The target is a DUF1579 domain-containing protein from Verrucomicrobiota.

Target sequence: MYRVILFWAALLSVAATAEAANGNPQLARMAGTWRMDPAASVDLAAWQTMDLTIAVDGGKVTLTRHLAAGRRSYDEVTALDLAKDVNVVPLPWWSANRHLGAYSGGDHTKKVRVQLLEGGRILRTTADFVLDTQQGPHPVNVITDYRLSASGTQLTVIELRSTRNQPLVYVFKRPGDKSIGTAVDGENAE

Starting binder sequence: QKWSLEEVQEPMEFLKQVLKEDLAEKASLEKNGGSKKQMKEVLSDIKFARKKLKKLEKEEKKALQ

Predicted starting complex, target first:
Amino acid sequence: MYRVILFWAALLSVAATAEAANGNPQLARMAGTWRMDPAASVDLAAWQTMDLTIAVDGGKVTLTRHLAAGRRSYDEVTALDLAKDVNVVPLPWWSANRHLGAYSGGDHTKKVRVQLLEGGRILRTTADFVLDTQQGPHPVNVITDYRLSASGTQLTVIELRSTRNQPLVYVFKRPGDKSIGTAVDGENAE
Amino acid sequence: QKWSLEEVQEPMEFLKQVLKEDLAEKASLEKNGGSKKQMKEVLSDIKFARKKLKKLEKEEKKALQ
Repeated sequence: MYRVILFWAALLSVAATAEAANGNPQLARMAGTWRMDPAASVDLAAWQTMDLTIAVDGGKVTLTRHLAAGRRSYDEVTALDLAKDVNVVPLPWWSANRHLGAYSGGDHTKKVRVQLLEGGRILRTTADFVLDTQQGPHPVNVITDYRLSASGTQLTVIELRSTRNQPLVYVFKRPGDKSIGTAVDGENAE
Repeated sequence: QKWSLEEVQEPMEFLKQVLKEDLAEKASLEKNGGSKKQMKEVLSDIKFARKKLKKLEKEEKKALQ
């Protein structure tokens, strides 16, 4: 009786470890560099370009937004471990730029929960953080879905911010994709 | 897609600050003798910020209606 229980417990432990080490094949298809298509996106952002680099290493995902407007650039890095309930991520500055003083408050972090949905074709992050404003600390919640198309050629990013009344929608394609629309006469041009 | 006034004004406030900084840099380069490359880059950034602000001003007018 006792030996049988230990065998099943050991087997479950090995299976769980193997699952974490193998990662998710659909999530792995999101990896690499993606370029925002401004013609397909719902975007009022002040940035001229946005690239997204997704690094997937087993159960670890790093999301890097590369934002640029001429000589100004900013990389926003979010390193996530899918095995953790909550990821504590440094957030010295929030690129959404609601106010010029949109520095993080509190411990200067965001608390990020991460889920794989639809077999890993959707990566959902839920971030909670505080901004220091002239009116005092302001809590912010952001839900972001990273949705891979069935063909794997498009990544749609839908962002729900507690500071806004409607979602932001960014359509990303691989950097060499000819269907990426160019902005008219240098507006949002690469 | 309908934007609220706050949603339009947020990027506008950022670009106004960018433009303010770039205009100050341009004035500094004129006074202190900056290179032609530096001047070209700051003028390009000013042009971008003004163009983007004009687009956002149109959206601001819609949001005020």

All structures and outcomes here are computed, not measured, with each effect coming from a comparison of predicted interfaces.

## Q1R

Q1, in the binder's N-terminal loop, rests against the target's V42. In this binder, Q1R does not alter predicted binding, so the starting design remains the template for the next mutant. The arginine still touches V42 and adds hydrogen bonds to the target's Q166 and P167 backbone. Losses nearby, including the salt bridge from binder E6 to target R98, may offset these gains.

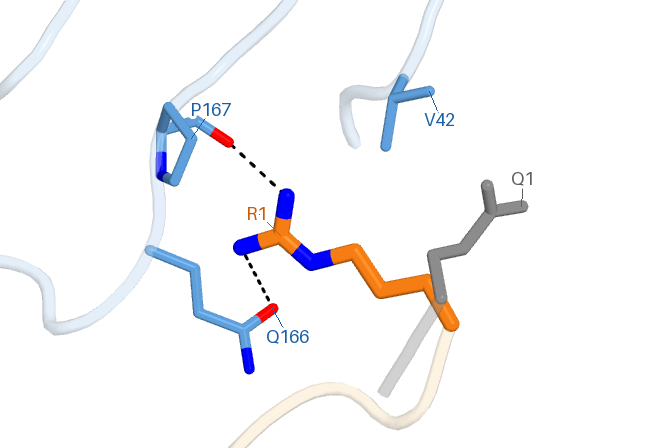
Q1R with the target's V42, Q166 and P167, showing the old side chain in gray, the new one in orange and target residues in blue. Only one of the repeated predictions is pictured each time, with dashes for its possible hydrogen bonds; the description keeps to bonds found in a majority of the models.

## E10D

E10, in the binder's first helix, lies against the target's N97 and R98, hydrogen-bonds to the R98 backbone and forms a salt bridge with R164. E10D appears in the model to impair binding and is dropped. The mutant has no reliable bound arrangement. Aspartate keeps the charge but is one carbon shorter, which suggests that reach matters here.

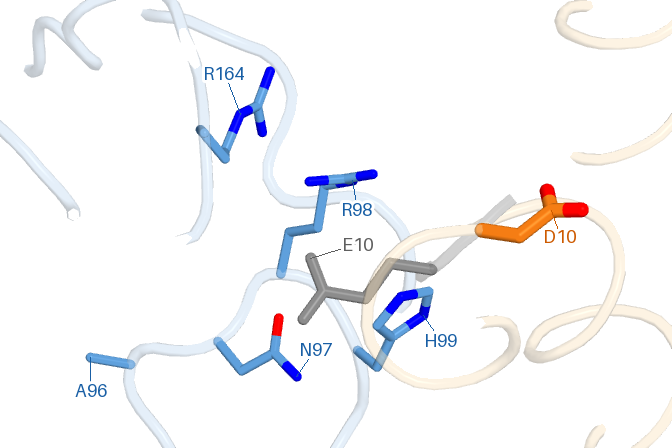
E10D near the target's N97, R98 and R164.

## F48L

F48, in the binder's second helix, sits against the target's Q48 and A69. F48L, compared with the template, is predicted to preserve affinity, and the template stands. Leucine only grazes target Q48 and G70, while binder D45 gains a hydrogen bond to the target's R71 backbone. The aromatic ring seems dispensable.

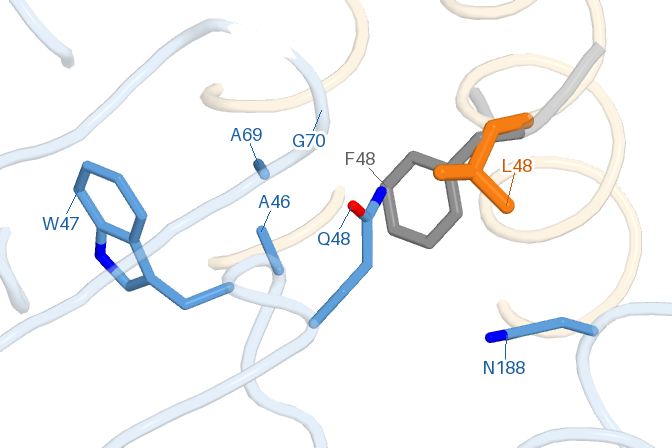
F48L near the target's Q48, A69 and G70.

## Q1R, F48Y and K55F

Binder Q1 touches target V42, F48 meets target Q48 and A69, and K55, in the second helix, brushes target N188. By the model's reckoning, the mutant with Q1R, F48Y and K55F is about as good a binder as the template, which stays in place.

R1 again hydrogen-bonds to the target's Q166 and P167, Y48 hydrogen-bonds to its A46 backbone, and F55 reaches its L44. Binder K2, W3 and E7 each give up contact, so gains and losses may cancel.

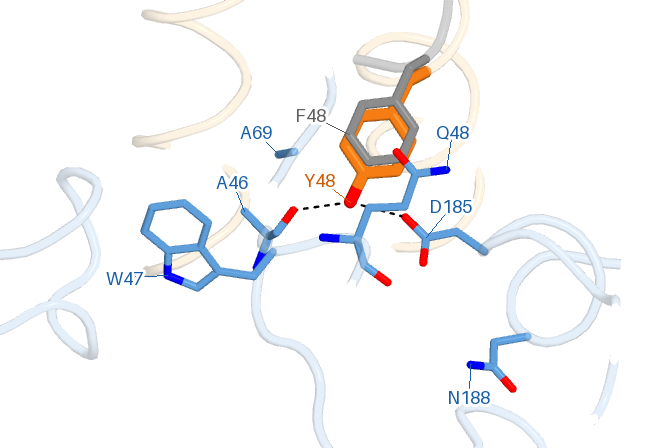
F48Y near the target's A46, Q48 and A69.

## E41Q

E41, in the binder's second helix, lies alongside the target's R71. If E41Q is made, the binder is expected to bind worse, so glutamate stays. The model cannot place this mutant with confidence. Glutamine is similar in size but neutral, so a negative charge near R71 probably helps even without a direct salt bridge.

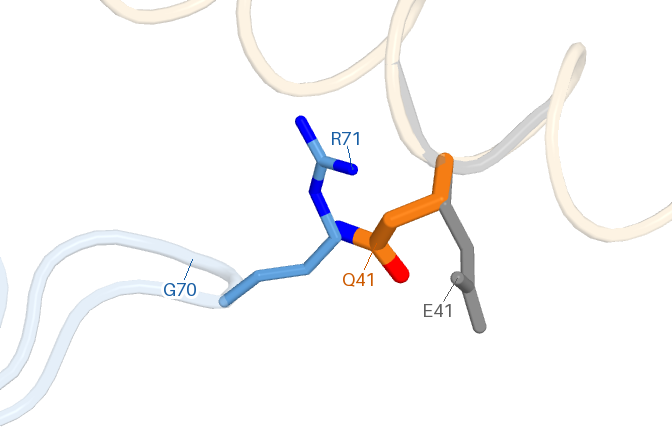
E41Q laid onto the template's pose, beside the target's G70 and R71.

## L15Y

L15, in the binder's first helix, contacts the target's A46. Introduce L15Y and what you get is a predicted decline in binding, so it is not adopted. No dependable complex emerges. The larger, polar-tipped ring may crowd the target loop around A46 or disturb the binder's own packing.

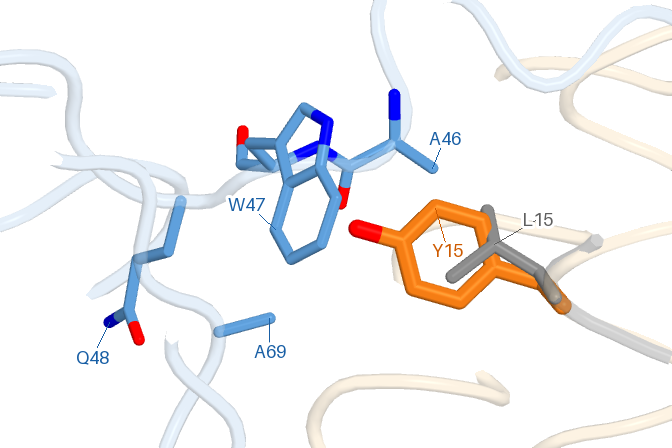
L15Y laid onto the template's pose, near the target's A46, W47 and Q48.

## V18W, S35T and K55F

V18, in the binder's first helix, touches the target's R72. S35 sits in a binder loop with no lasting target contact, and K55 brushes target N188. In this binder, V18W, S35T and K55F together greatly boost predicted binding, and the mutant becomes the template.

W18 spreads across the target's A46, W47, A69 and R72, and its backbone hydrogen-bonds to R72. T35 stays clear of the target, and F55 only skims target L44. A broad indole suits this patch of small nonpolar side chains, an aromatic ring and an arginine. That makes W18 a plausible source of the gain, although no mutant tests V18W alone.

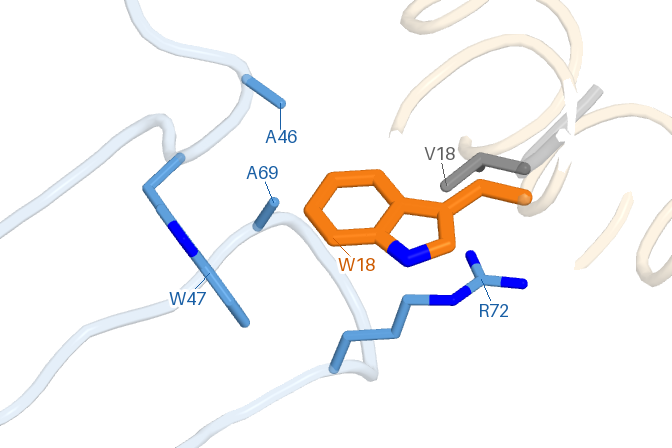
V18W with the target's A46, W47, A69 and R72.

## E7Q and D22M

Both positions are in the binder's first helix. E7 lies against target R164 and hydrogen-bonds to the Q166 backbone, while D22 forms salt bridges with target R71 and R72. The pair E7Q and D22M appears to impair modelled binding severely and is discarded. The mutant's placement is uncertain. Each replacement removes a negative charge beside arginine, a likely cost, but their shares cannot be separated.

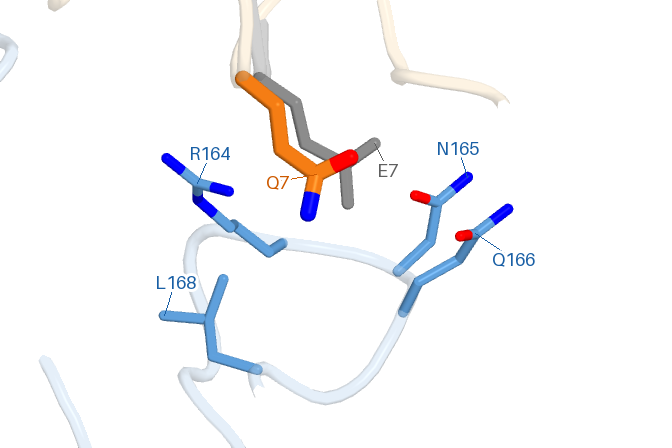
E7Q laid onto the template's pose, near the target's R164, N165 and Q166.

## E6H, E7D and D45T

In the binder's first helix, E6 forms a salt bridge with target R98, and E7 meets target R164 and Q166. D45, in the second helix, forms a salt bridge with target R71. The combination of E6H, E7D and D45T, compared with the template, is predicted to reduce affinity and is not kept.

The binder shifts on the target. H6 hardly reaches R98, D7 forms a salt bridge with R164, and T45 hydrogen-bonds to target Q48 and the G70 backbone. Binder V8 and P11 slip off target L44 and A45, respectively. The new polar contacts apparently fail to make up for the lost charge pairs and packing.

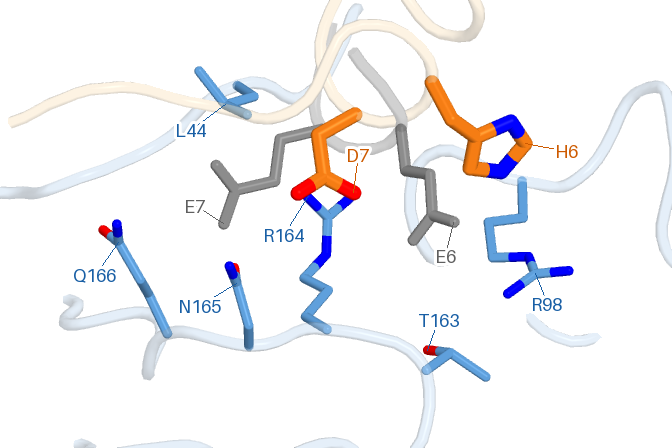
E7D and E6H near the target's R98, R164 and Q166.

## Q1I and W3I

In the binder's N-terminal loop, Q1 now hydrogen-bonds to target Q166, and W3 covers target V42, D43 and L44. By the model's reckoning, the mutant with Q1I and W3I is a far weaker binder than the template, and it is set aside.

The binder moves, leaving I1 without a stable partner and I3 against the target's H138 and T163. Binder E10 also loses its salt bridge to target R164. Isoleucine may be too small to replace tryptophan as an anchor on the V42 strand, though Q1I could contribute too.

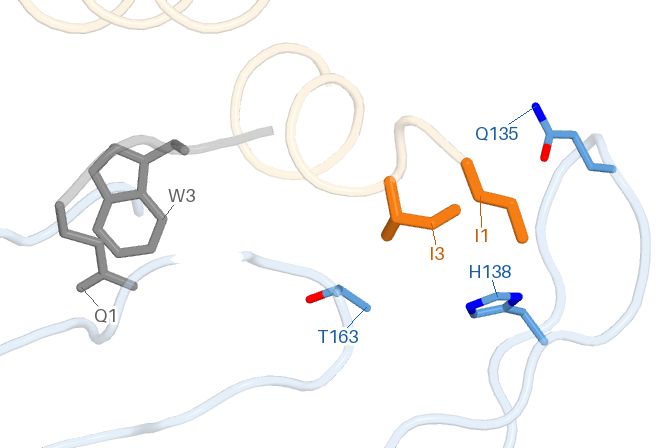
W3I and Q1I, with the template laid onto the new pose, near the target's Q135, H138 and T163.

## F55W

Binder F55 makes only glancing contact with the target's L44. If F55W is made, the binder is predicted to bind about equally well, so phenylalanine stays. Tryptophan settles against target L44 and G186, but extra surface at this edge of the interface seems to add little.

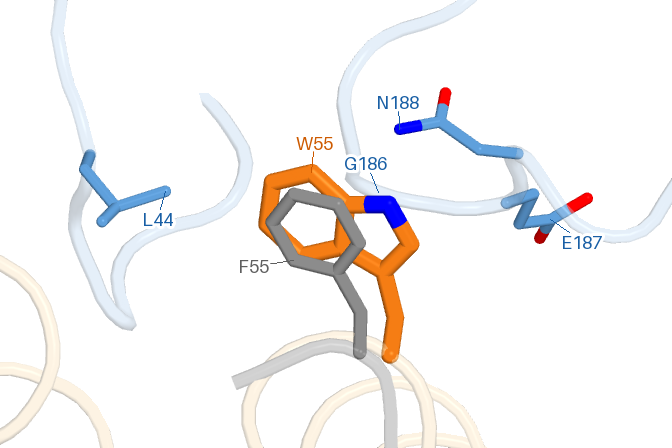
F55W near the target's L44 and G186.

## Q1R and F14V

Binder Q1 hydrogen-bonds to target Q166, and F14, in the first helix, contacts the target's A46, W93, S95, A96 and N97. Introduce Q1R and F14V and what you get is a predicted improvement in binding, making this the new template.

R1 rests against target V42, and V14 keeps only the A46 contact, so the contacts do not explain the gain. A smaller side chain might sit more easily beside binder W18. Q1R was neutral on the starting design, but neither replacement is tested alone on this template.

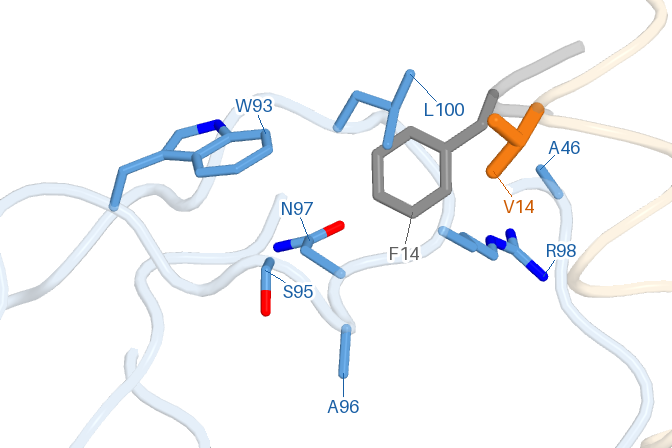
F14V near the target's A46, W93, S95, A96 and N97.

## V14E and W18T

Binder V14 touches target A46, and W18 spans the target's A46, W47, A69 and R72. In this binder, V14E and W18T together sharply reduce predicted binding, and neither is carried forward. The model finds no convincing way to seat the mutant. Placing a charge against A46 and removing the broad indole could each undermine this largely nonpolar patch.

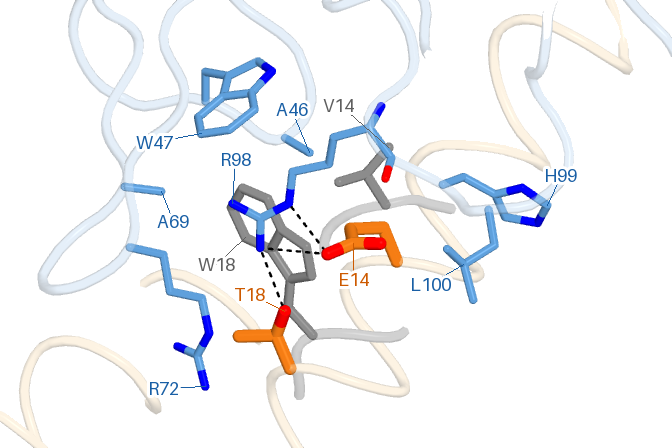
W18T and V14E near the target's A46, W47, A69 and R72.

## D22Q

Binder D22 forms salt bridges with the target's R71 and R72. D22Q appears to impair modelled binding greatly, so aspartate stays. No reliable complex is predicted. Glutamine can hydrogen-bond but cannot balance the arginines' charge, and it is longer than aspartate. This single replacement, consistent with the mutant containing D22M, suggests that the position needs its acid.

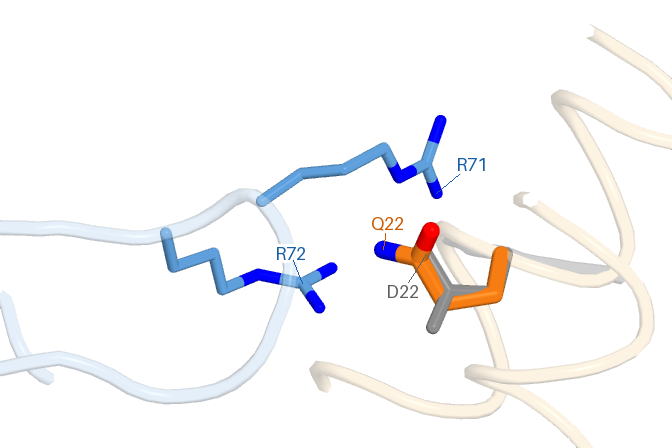
D22Q laid onto the template's pose, beside the target's R71 and R72.

## R1S and E6P

Binder R1 contacts target V42, while E6 now only grazes target T163 and R164. The pair R1S and E6P, compared with the template, is predicted to reduce affinity and is dropped.

Neither new residue holds a contact with the target, and binder W3, V42 and L56 lose touch with target D43, R71 and L44, respectively. Serine lacks arginine's reach, and proline may alter the start of the first helix. Either could loosen the fit.

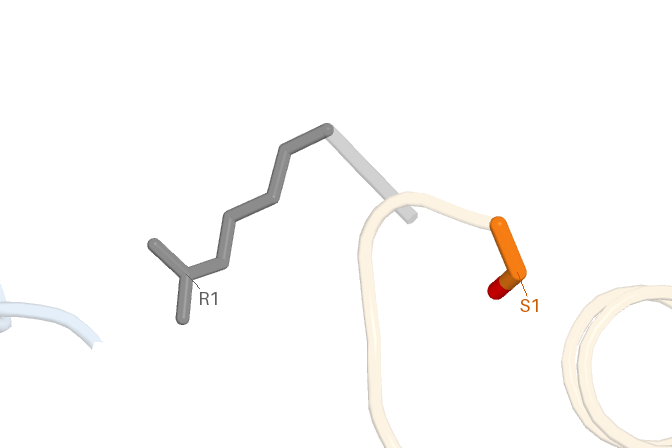
R1S, with the template laid onto the new pose and no target residue close enough to draw.

## R1W and P11Y

Binder R1 touches target V42, and P11, in the first helix, nestles against the target's L44, A45 and A46. By the model's reckoning, the mutant with R1W and P11Y is a much weaker binder than the template, which is retained. Its position on the target is unresolved. Tyrosine may not fit where the compact proline sits, but R1W cannot be ruled out as a cause.

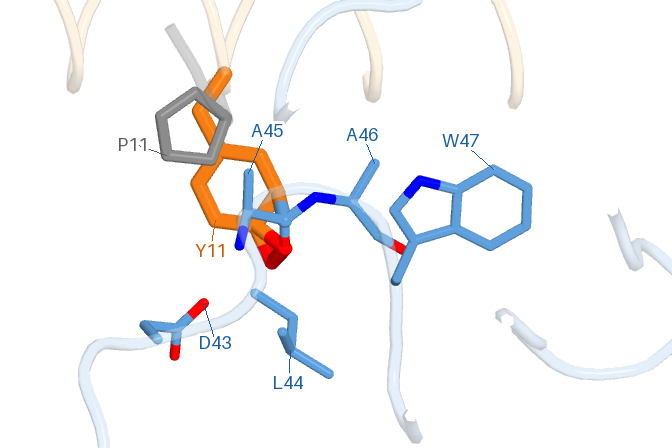
P11Y near the target's L44, A45 and A46.

## E59K

E59, late in the binder's second helix, has no persistent contact with the target. If E59K is made, the binder is predicted to bind better, and the replacement is kept.

K59 makes no persistent contact either. At the N-terminus, binder R1 gains contact with target Q166 and a hydrogen bond to the P167 backbone, and W3 regains target L168. Reversing the charge may ease repulsion from the target's acidic tail around E187, but no direct contact accounts for the result.

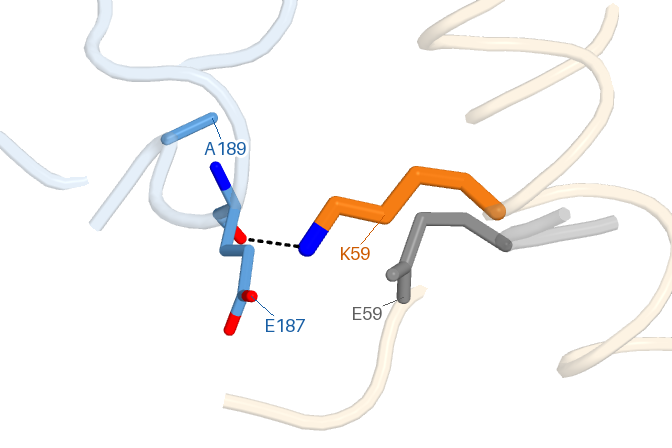
E59K near the target's E187 and A189.

## The final design

The best design overall carries Q1R, F14V, V18W, S35T, K55F and E59K. It is predicted to bind far better than the starting design, and its interface is modelled with confidence.

Final binder sequence: RKWSLEEVQEPMEVLKQWLKEDLAEKASLEKNGGTKKQMKEVLSDIKFARKKLKFLEKKEKKALQ

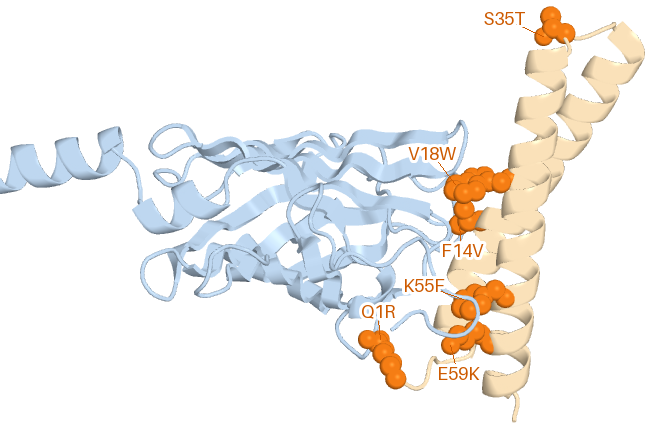
The final complex, with the target in pale blue, the binder in pale orange and side chains that differ from the start as orange spheres.

## What this target wants from a binder

The predictions favor acidic side chains facing the target's arginines. Binder E21, D22, E25, E41 and D45 surround target R71 and R72, while E7 and E10 meet target R164. Single replacements give the clearest support for aspartate at 22, a negative charge at 41 and glutamate's full length at 10.

They also favor nonpolar cover over the target's V42 to W47, with sizes matched to each site. The best design has tryptophan at binder positions 3 and 18, compact proline and valine at 11 and 14, and leucine at 15. Most of these preferences come from combined replacements and are less certain.

Binder position 48 tolerates leucine as well as phenylalanine, and 55 accepts either phenylalanine or tryptophan. Lysine is preferred to glutamate at 59. Arginine at 1 reaches target Q166 and P167, though it shows no benefit alone.

The changes to avoid, on these predictions, are neutralizing the acids near R71 and R72, shortening E10 and putting tyrosine at 15. Shrinking either tryptophan, or introducing bulk at 11 or charge at 14, also looks risky.